Interviewer: The target is an Arm DNA-binding domain-containing protein from Vibrionaceae.

Target sequence: MSLTDRQLNLISKQDTYDGKAEISDGEGLVVRITPQAKIYFHYRCRFNKKSLRIRIGKYPVTSLKEARRKHKLMMELRESGRNPNIAITGELEFITLDDCVAYWLKHYVPQLKAGTQALYRSFAKNYLIGAFPERNVLFVKEDRASQLENGCSG

Starting minibinder sequence: QSKKELRKKYEKEKKEALKPFEKILKKKLKKAVKKGKISKKEAKKILKKTLRILASVLSFIIKEFLKSQ

The predicted pose of the binder on its target:
């Protein structure tokens, strides 16, 4: 079954631990628990025919909620054919499609011709907002920094 | 990098960002056609229009992200 904050908290307060060394939260998200009751979140997956084990963080500095959030991003990266380790390096930007649509409606659409503006607002309201809940649009900062170096900023 | 290389990277980012949404949308539309809720012709029109509008959204967001870098 799934992990709980109560379970992890109880383990973290022990001086020693003699239970299961690894407990799954599902979909490759696991905790590793040492004999000294240290708790580490990992993502286990296969990527490009290789087995990967990527450390997400240490409980409680990394909360269960935060570990699950990073796990979701790592699965989305893997699904898109990108190395899930990118979610840990801190070079990943993400926003939901709903947030992207909201920003676009506020900052781009108002400058369009009235007919097009009405069409885009109606389409977004009826078919885009909420249609892809919790789905992220992912950007890798590494590529952004490289682009800034090449004169676009000058 | 030249302007040509920057445009190539920009188009690649847009294409990669669009892929997951295209897959989800195609699956949803295929189900709707199978259930008889829309025709194949209607599904193709909806797919094309939705992807064009999504591309506009993603193009704008990627451009704004580059400005903030």
């Amino acid at each position: 079954m799934s992990l709980t904050d109560r379970q992890l908290n109880l383990i973290s307060k022990q001086d020693t631990y003699d239970g299961k060394a690894e407990i799954s939260d599902g979909e490759g998200l696991v905790v590793r628990i040492t004999p000294q009751a240290k708790i580490y979140f990992h993502y286990r997956c296969r990527f490009n025919k290789k087995s990967l084990r990527i450390r997400i963080g240490k409980y409680p500095v990394t909360s269960l909620k935060e570990a699950r959030r990073k796990h979701k991003l790592m699965m989305e990266l893997r699904e898109s054919g990108r190395n899930p380790n990118i979610a840990i390096t801190g070079e990943l930007e993400f926003i939901t499609l709903d947030d992207c649509v909201a920003y676009w409606l506020k900052h781009y659409v108002p400058q369009l011709k009235a007919g097009t503006q009405a069409l885009y607002r109606s389409f977004a309201k009826n078919y885009l907002i909420g249609a892809f809940p919790e789905r992220n649009v992912l950007f890798v900062k590494e590529d952004r920094a490289s682009q800034l170096e090449n004169g676009c900023s000058g | 990098q030249s302007k040509k290389e920057l445009r190539k990277k920009y188009e690649k980012e847009k294409k990669e960002a669009l892929k997951p949404f295209e897959k989800i949308l195609k699956k949803k539309l295929k189900k709707a056609v199978k259930k008889g809720k829309i025709s194949k012709k209607e599904a193709k029109k909806i797919l094309k229009k939705t992807l064009r509008i999504l591309a506009s959204v993603l193009s704008f967001i990627i451009k704004e992200f580059l400005k903030s870098q």

Designer: All structures and effects on binding here are computed by a model, not measured.

Interviewer: The first candidate changes the binder's F to D at position 60 and Q to W at position 69. What happens?

Designer: It is predicted to bind far worse than the start. F60, on the binder's second helix, rests against target Y103, W104, H107 and Y108, while Q69 only grazes the target. The model cannot place this candidate reliably, but a small, charged aspartate probably suits that aromatic cluster poorly.

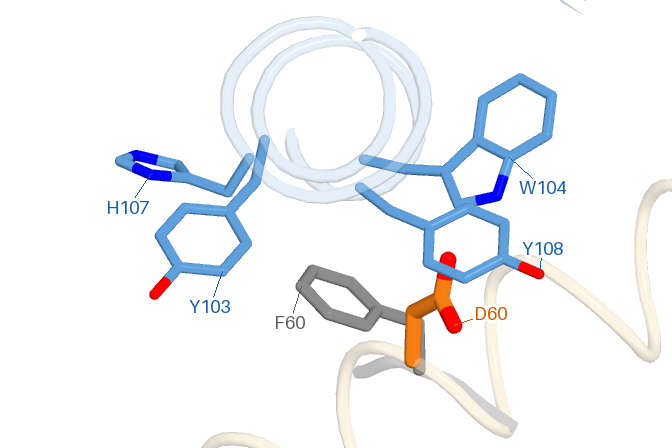
F to D at position 60, overlaid on the earlier pose, with the old side chain gray, the new one orange and target Y103, W104, H107 and Y108 blue. Here and below, any dashes link polar atoms that lie close in one sampled model; some don't hold up in repeat predictions, and the text doesn't count them.

Interviewer: What about E to D at position 13 with F to Y at position 65?

Designer: By the model, that is less likely to bind. Binder residue 13 stays peripheral, while residue 65 loses target F139. The added hydroxyl may be unwelcome beside that nonpolar ring.

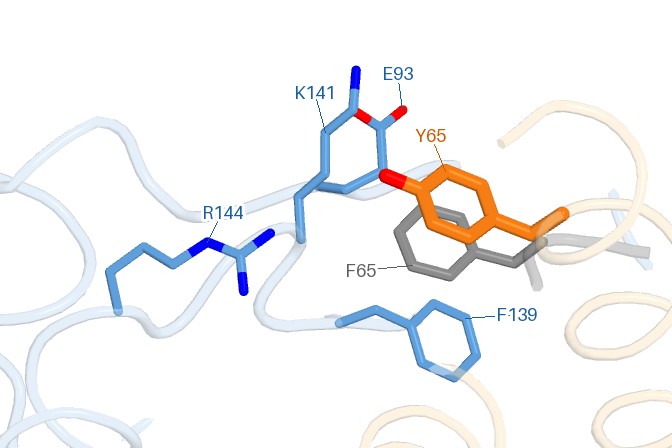
F to Y at position 65, with target E93, F139, K141 and R144.

Interviewer: And E to R at position 13 with S to N at position 56?

Designer: This is predicted to bind better and becomes the running best. The long arginine, on the first helix, reaches target L138. Asparagine keeps serine's hydrogen bond to target W104 and also meets Y108. The binder shifts, gaining contact with target Y127 and L128 while giving up some elsewhere. Extra reach may help at either position.

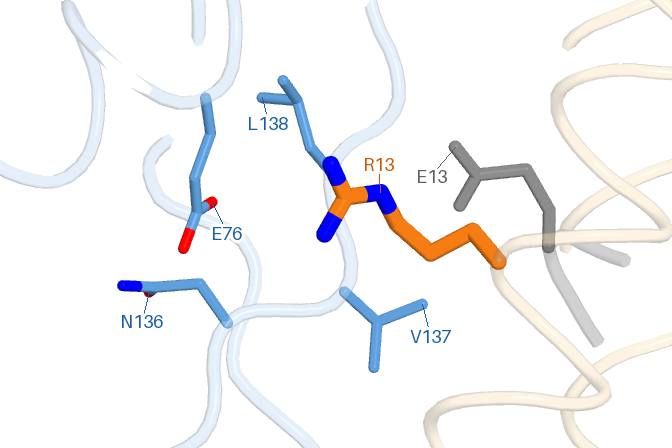
E to R at position 13, with the old binder overlaid on the new pose beside target N136, V137 and L138.

Interviewer: How do V to K at position 57 and L to Y at position 58 fare?

Designer: They make binding far less likely, by the model, which finds no dependable arrangement. V57 nestles against target C100, V101 and W104, where lysine would presumably bury a charge. The bulkier tyrosine could add to the trouble.

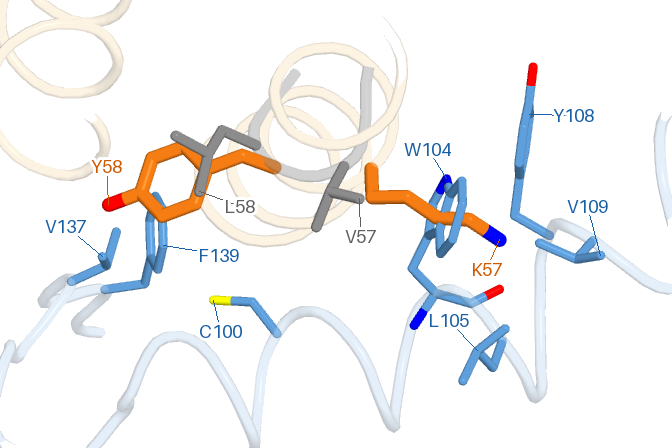
V to K at position 57 and L to Y at position 58, overlaid on the earlier pose near target C100, W104, V137 and F139.

Interviewer: What comes of K to M at position 49 and F to I at position 65?

Designer: Predicted binding is better, so both join the running best. Methionine lies against target F123 without lysine's charge, though it gives up L119. Isoleucine keeps target F139 and trades I95 for F94. Both plausibly suit these nonpolar surfaces, but their contributions cannot be separated.

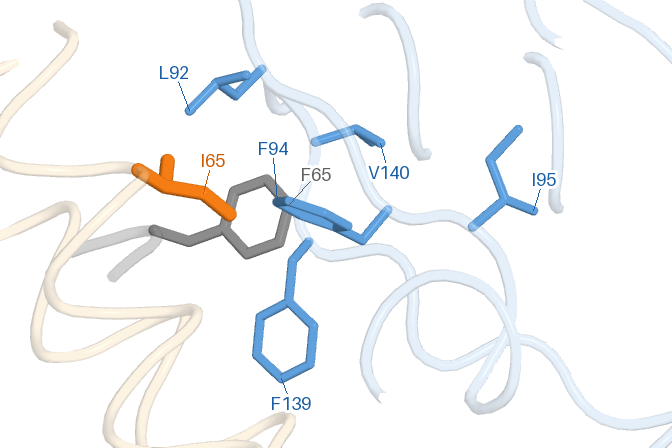
F to I at position 65, with target F94, I95 and F139.

Interviewer: Suppose we take I to L at position 53 and E to L at position 64?

Designer: That candidate is predicted to bind worse. L53 still meets target W104, Y120 and F123, but its binder neighbour L54 loses target L128, perhaps because the branching at 53 differs. L64 gains target F94 but cannot hydrogen-bond to Y103.

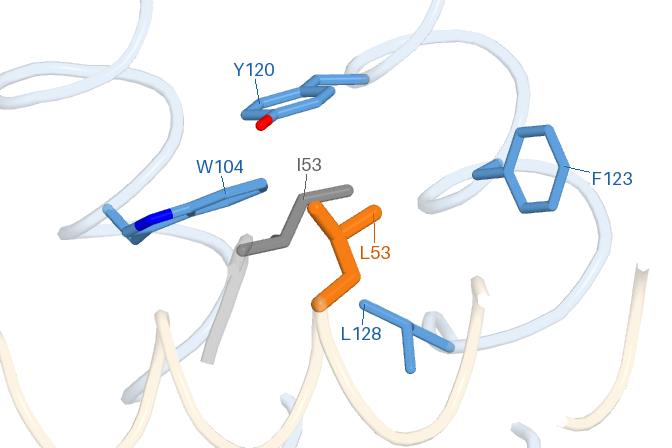
I to L at position 53, with target W104, Y120, F123 and L128.

Interviewer: What about I to E at position 24 and F to Y at position 60?

Designer: The model finds it about as likely to bind, so neither is kept. Tyrosine holds target Y103, W104 and Y108, though not H107, and E24 still leans on target F132. Retaining a six-membered ring probably preserves most of the fit.

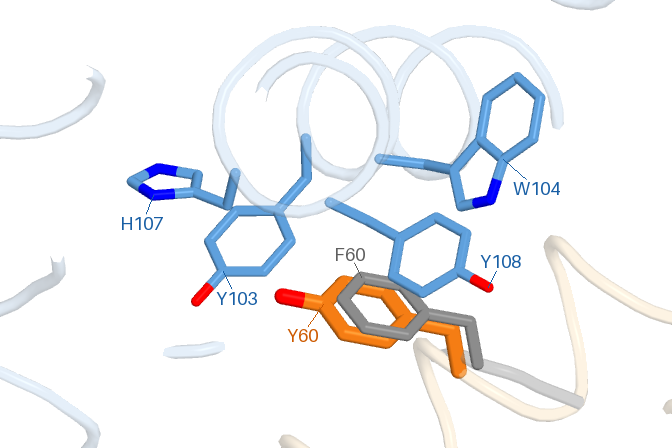
F to Y at position 60, with target Y103, W104, H107 and Y108.

Interviewer: And F to M at position 60 with I to M at position 61?

Designer: It is predicted to bind far worse. Residue 60 loses target W104 and H107, residue 61 loses target F94, C100 and Y103, and the binder moves. Methionine is nonpolar too, so shape and rigidity seem to matter here.

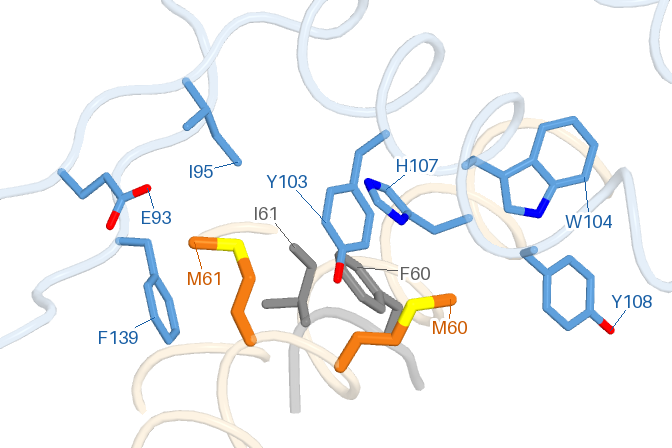
F to M at position 60 and I to M at position 61, with target E93, Y103, W104 and F139.

Interviewer: How about K to L at position 9 and L to D at position 58?

Designer: Binding becomes less likely, by the model. The salt bridge from K9 to target E142 disappears. In a shifted pose, D58 leaves target C100 and hydrogen-bonds to the target backbone at V140. That bond may not repay the lost ion pair and nonpolar contact.

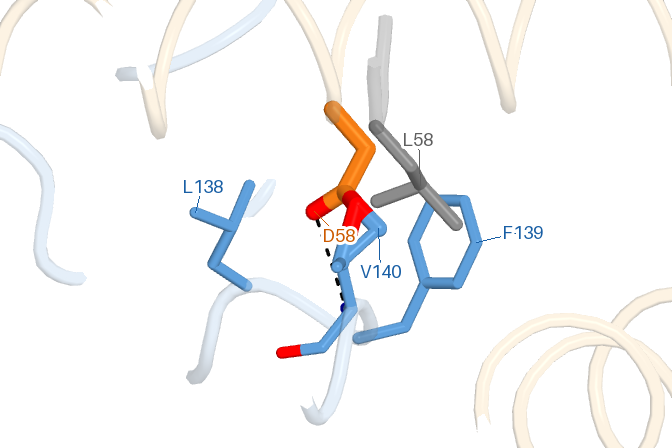
L to D at position 58, with the old binder overlaid on the new pose beside target L138, F139 and V140.

Interviewer: What follows from I to K at position 24 and F to M at position 60?

Designer: Predicted binding is far worse. K24 keeps target F132 and adds a hydrogen bond to the backbone of A131, but M60 loses target Y103 and H107. The missing ring is the likelier cause.

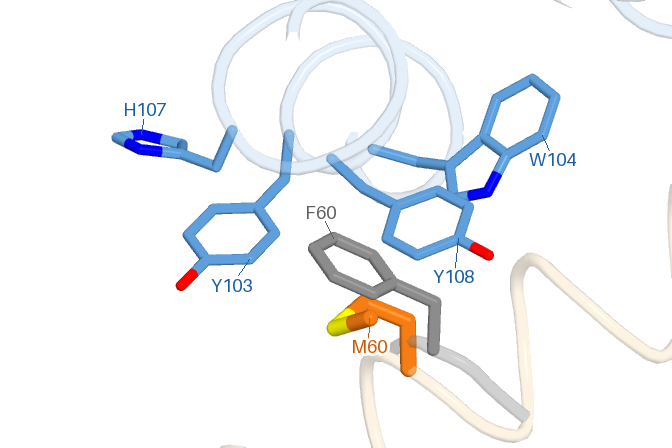
F to M at position 60, with target Y103, W104, H107 and Y108.

Interviewer: And F to W at position 60 with E to D at position 64?

Designer: This one is far less likely to bind, by the model. Both residues keep their partners, so their own contacts do not explain it. Links to target N126 and Y108 are lost elsewhere; the larger ring or shorter acid may strain the fit.

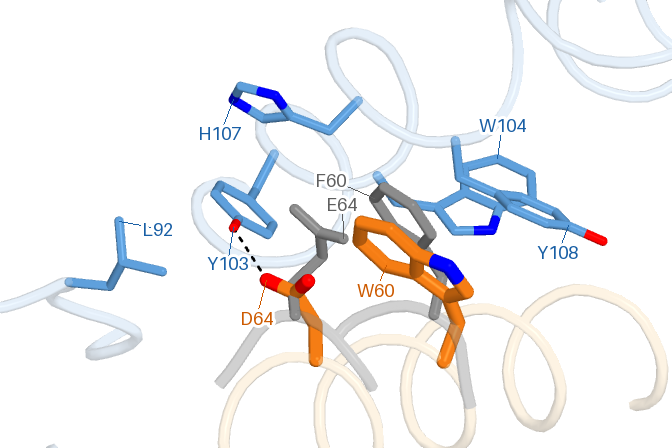
F to W at position 60 and E to D at position 64, with target Y103, W104, H107 and Y108.

Interviewer: What do I to V at position 46 and I to Q at position 61 do?

Designer: The candidate is predicted to bind far worse. V46 retains target Y127. Whereas I61 sits among target F94, C100, Y103 and F139, Q61 merely skims the surface as the binder shifts. A polar amide is probably a poor match for that hydrophobic site.

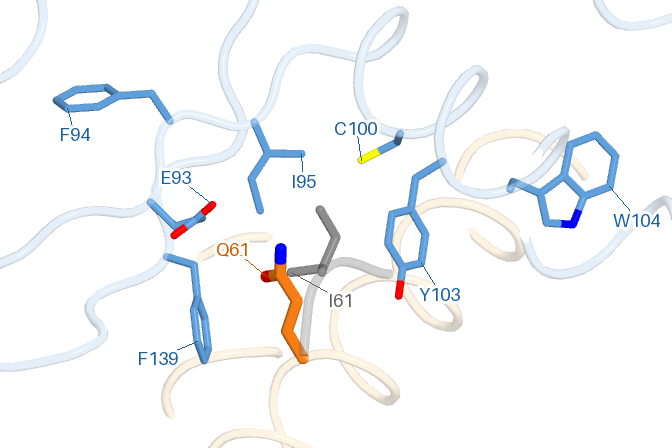
I to Q at position 61, with target F94, C100, Y103 and F139.

Interviewer: How about L to N at position 29 with F to L at position 60?

Designer: By the model, it is much less likely to bind. Residue 29 loses only a faint touch on target Y127, but L60 gives up target W104 and H107, and the pose changes. Leucine seems unable to span the cluster as a flat ring does.

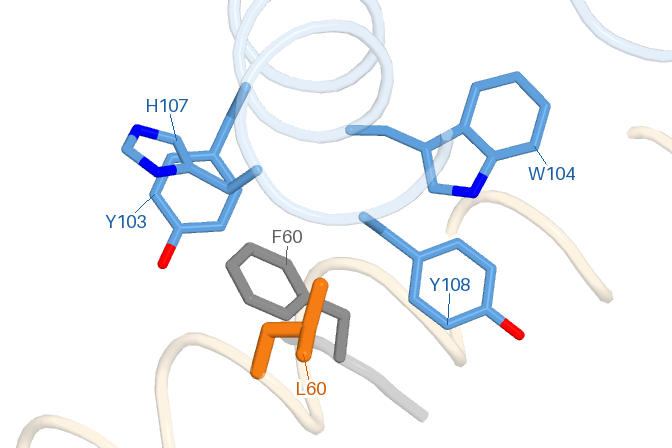
F to L at position 60, with target Y103, W104, H107 and Y108.

Interviewer: What if V to K at position 57 comes with I to V at position 62?

Designer: It is predicted to bind worse. The binder repositions, and K57 keeps target C100 but exchanges V101 and W104 for Y103. V62 still reaches target F139, which makes the long, charged lysine the main suspect.

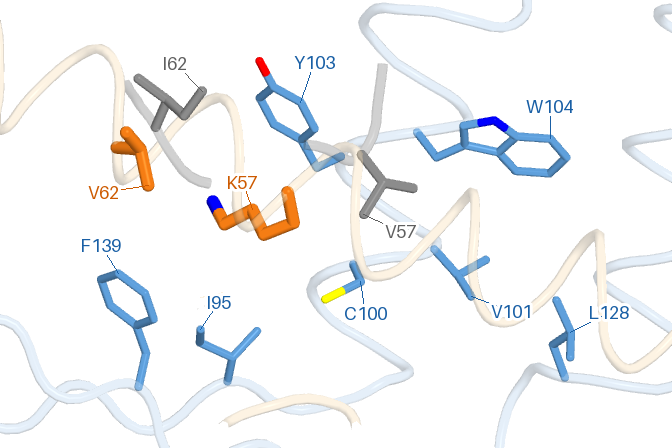
V to K at position 57 and I to V at position 62, with target C100, V101, Y103, W104 and F139.

Interviewer: And I to L at position 62 with I to K at position 65?

Designer: The model considers that less likely to bind. Both keep target F139, and K65 forms a salt bridge with target E93. However, the pose shifts, binder Y10 loses target F139 and V140, and binder R13 stops resting on target L138. An exposed ion pair may be too little compensation.

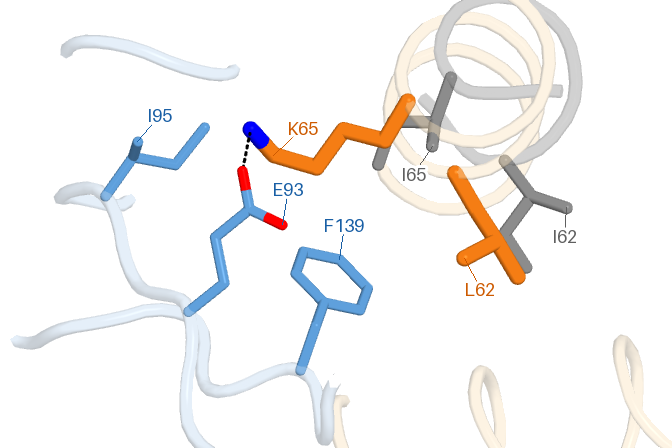
I to L at position 62 and I to K at position 65, with the old binder overlaid on the new pose beside target E93, I95 and F139.

Interviewer: What about P to Y at position 20 and T to I at position 50?

Designer: Predicted binding is essentially unchanged, and the running best stays. I50 settles against target F123 and Y127, which threonine only brushes, and residue 20 swaps target F132 for R135. Losses at target L128 and N126 may cancel any gain.

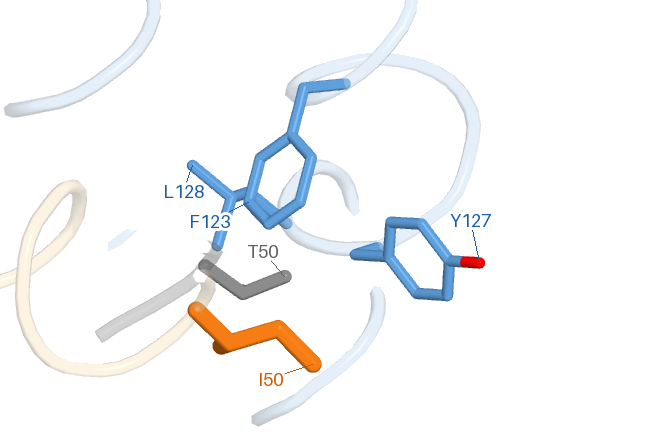
T to I at position 50, with target F123, Y127 and L128.

Interviewer: How do L to F at position 29 and F to L at position 60 compare?

Designer: That design is predicted to bind far worse. F29 remains marginal. L60 keeps target W104 this time but loses H107, and the binder shifts. Two large drops with different residues at 29 point toward the shared leucine.

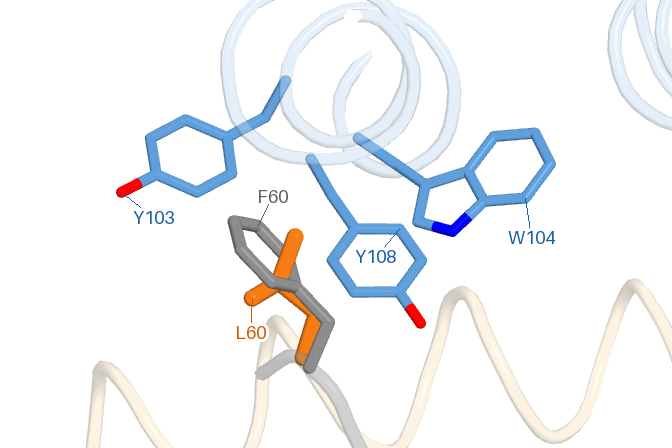
F to L at position 60, with the old binder overlaid on the new pose beside target Y103, W104 and Y108.

Interviewer: And Q to M at position 1 with E to Q at position 64?

Designer: It is about equally likely to bind, by the model, and is not carried forward. M1 makes no lasting contact. Q64 stays against target Y103 without the hydrogen bond, suggesting that bond is dispensable.

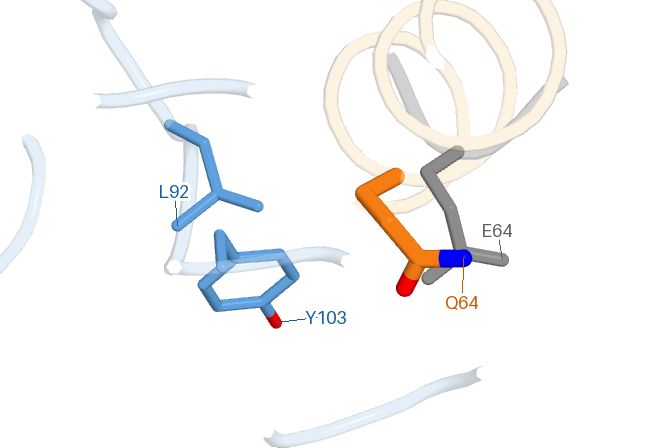
E to Q at position 64, with target L92 and Y103.

Interviewer: What happens with Y to V at position 10 and L to P at position 29?

Designer: Predicted binding gets worse. Small valine loses tyrosine's contact with target F139 and its hydrogen bond to the V140 backbone, and the pose moves. Proline may also distort the first helix.

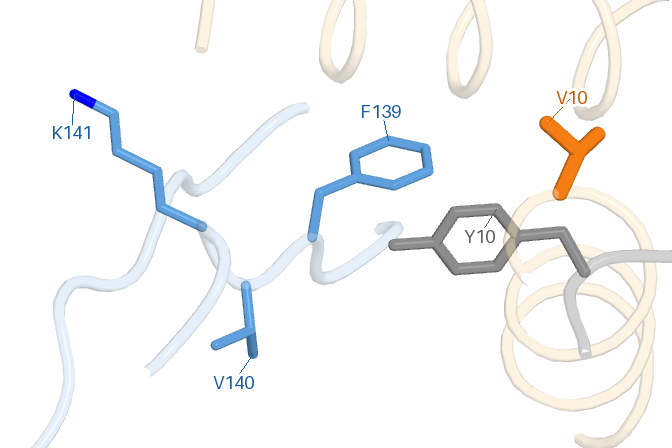
Y to V at position 10, with target F139, V140 and K141.

Interviewer: Which design is best overall?

Designer: The one carrying E to R at position 13, K to M at position 49, S to N at position 56 and F to I at position 65. It is predicted to bind far better than the start, with a confidently modelled interface.

Its sequence is: QSKKELRKKYEKRKKEALKPFEKILKKKLKKAVKKGKISKKEAKKILKMTLRILANVLSFIIKEILKSQ

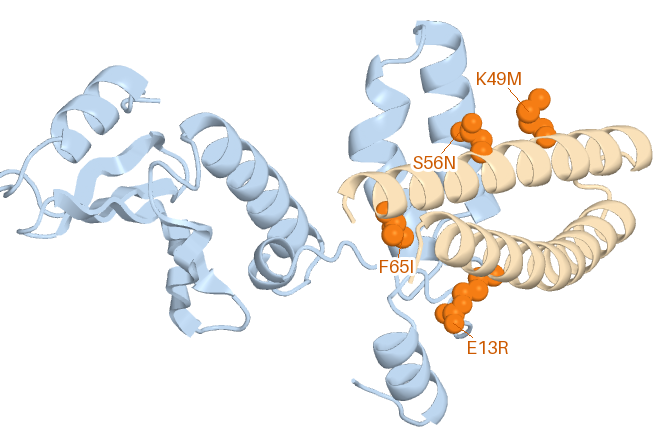
The whole final complex, with the target pale blue, the binder pale orange and side chains that differ from the start as orange spheres.

Interviewer: So what does this target want from a binder?

Designer: The predictions favor a closely fitted nonpolar face on the second helix, though paired replacements make each position's role an inference. At its centre, they favor phenylalanine at 60, with tyrosine tolerated, against target Y103, W104, H107 and Y108. Around it, they favor the branched binder residues I53, V57 and I61, which cover the target's W104, C100 and nearby rings.

Toward the edges, they favor nonpolar side chains at 49 and 65, facing target F123 and F139, and an asparagine at 56 that hydrogen-bonds to target W104. On the first helix, they favor side chains such as Y10 and R13, long enough to reach the target loop from L138 to V140 and bond to its backbone.

They disfavor non-aromatic residues at 60, and possibly tryptophan, along with charge at 57, 58 or 65, a polar residue at 61 and perhaps proline at 29.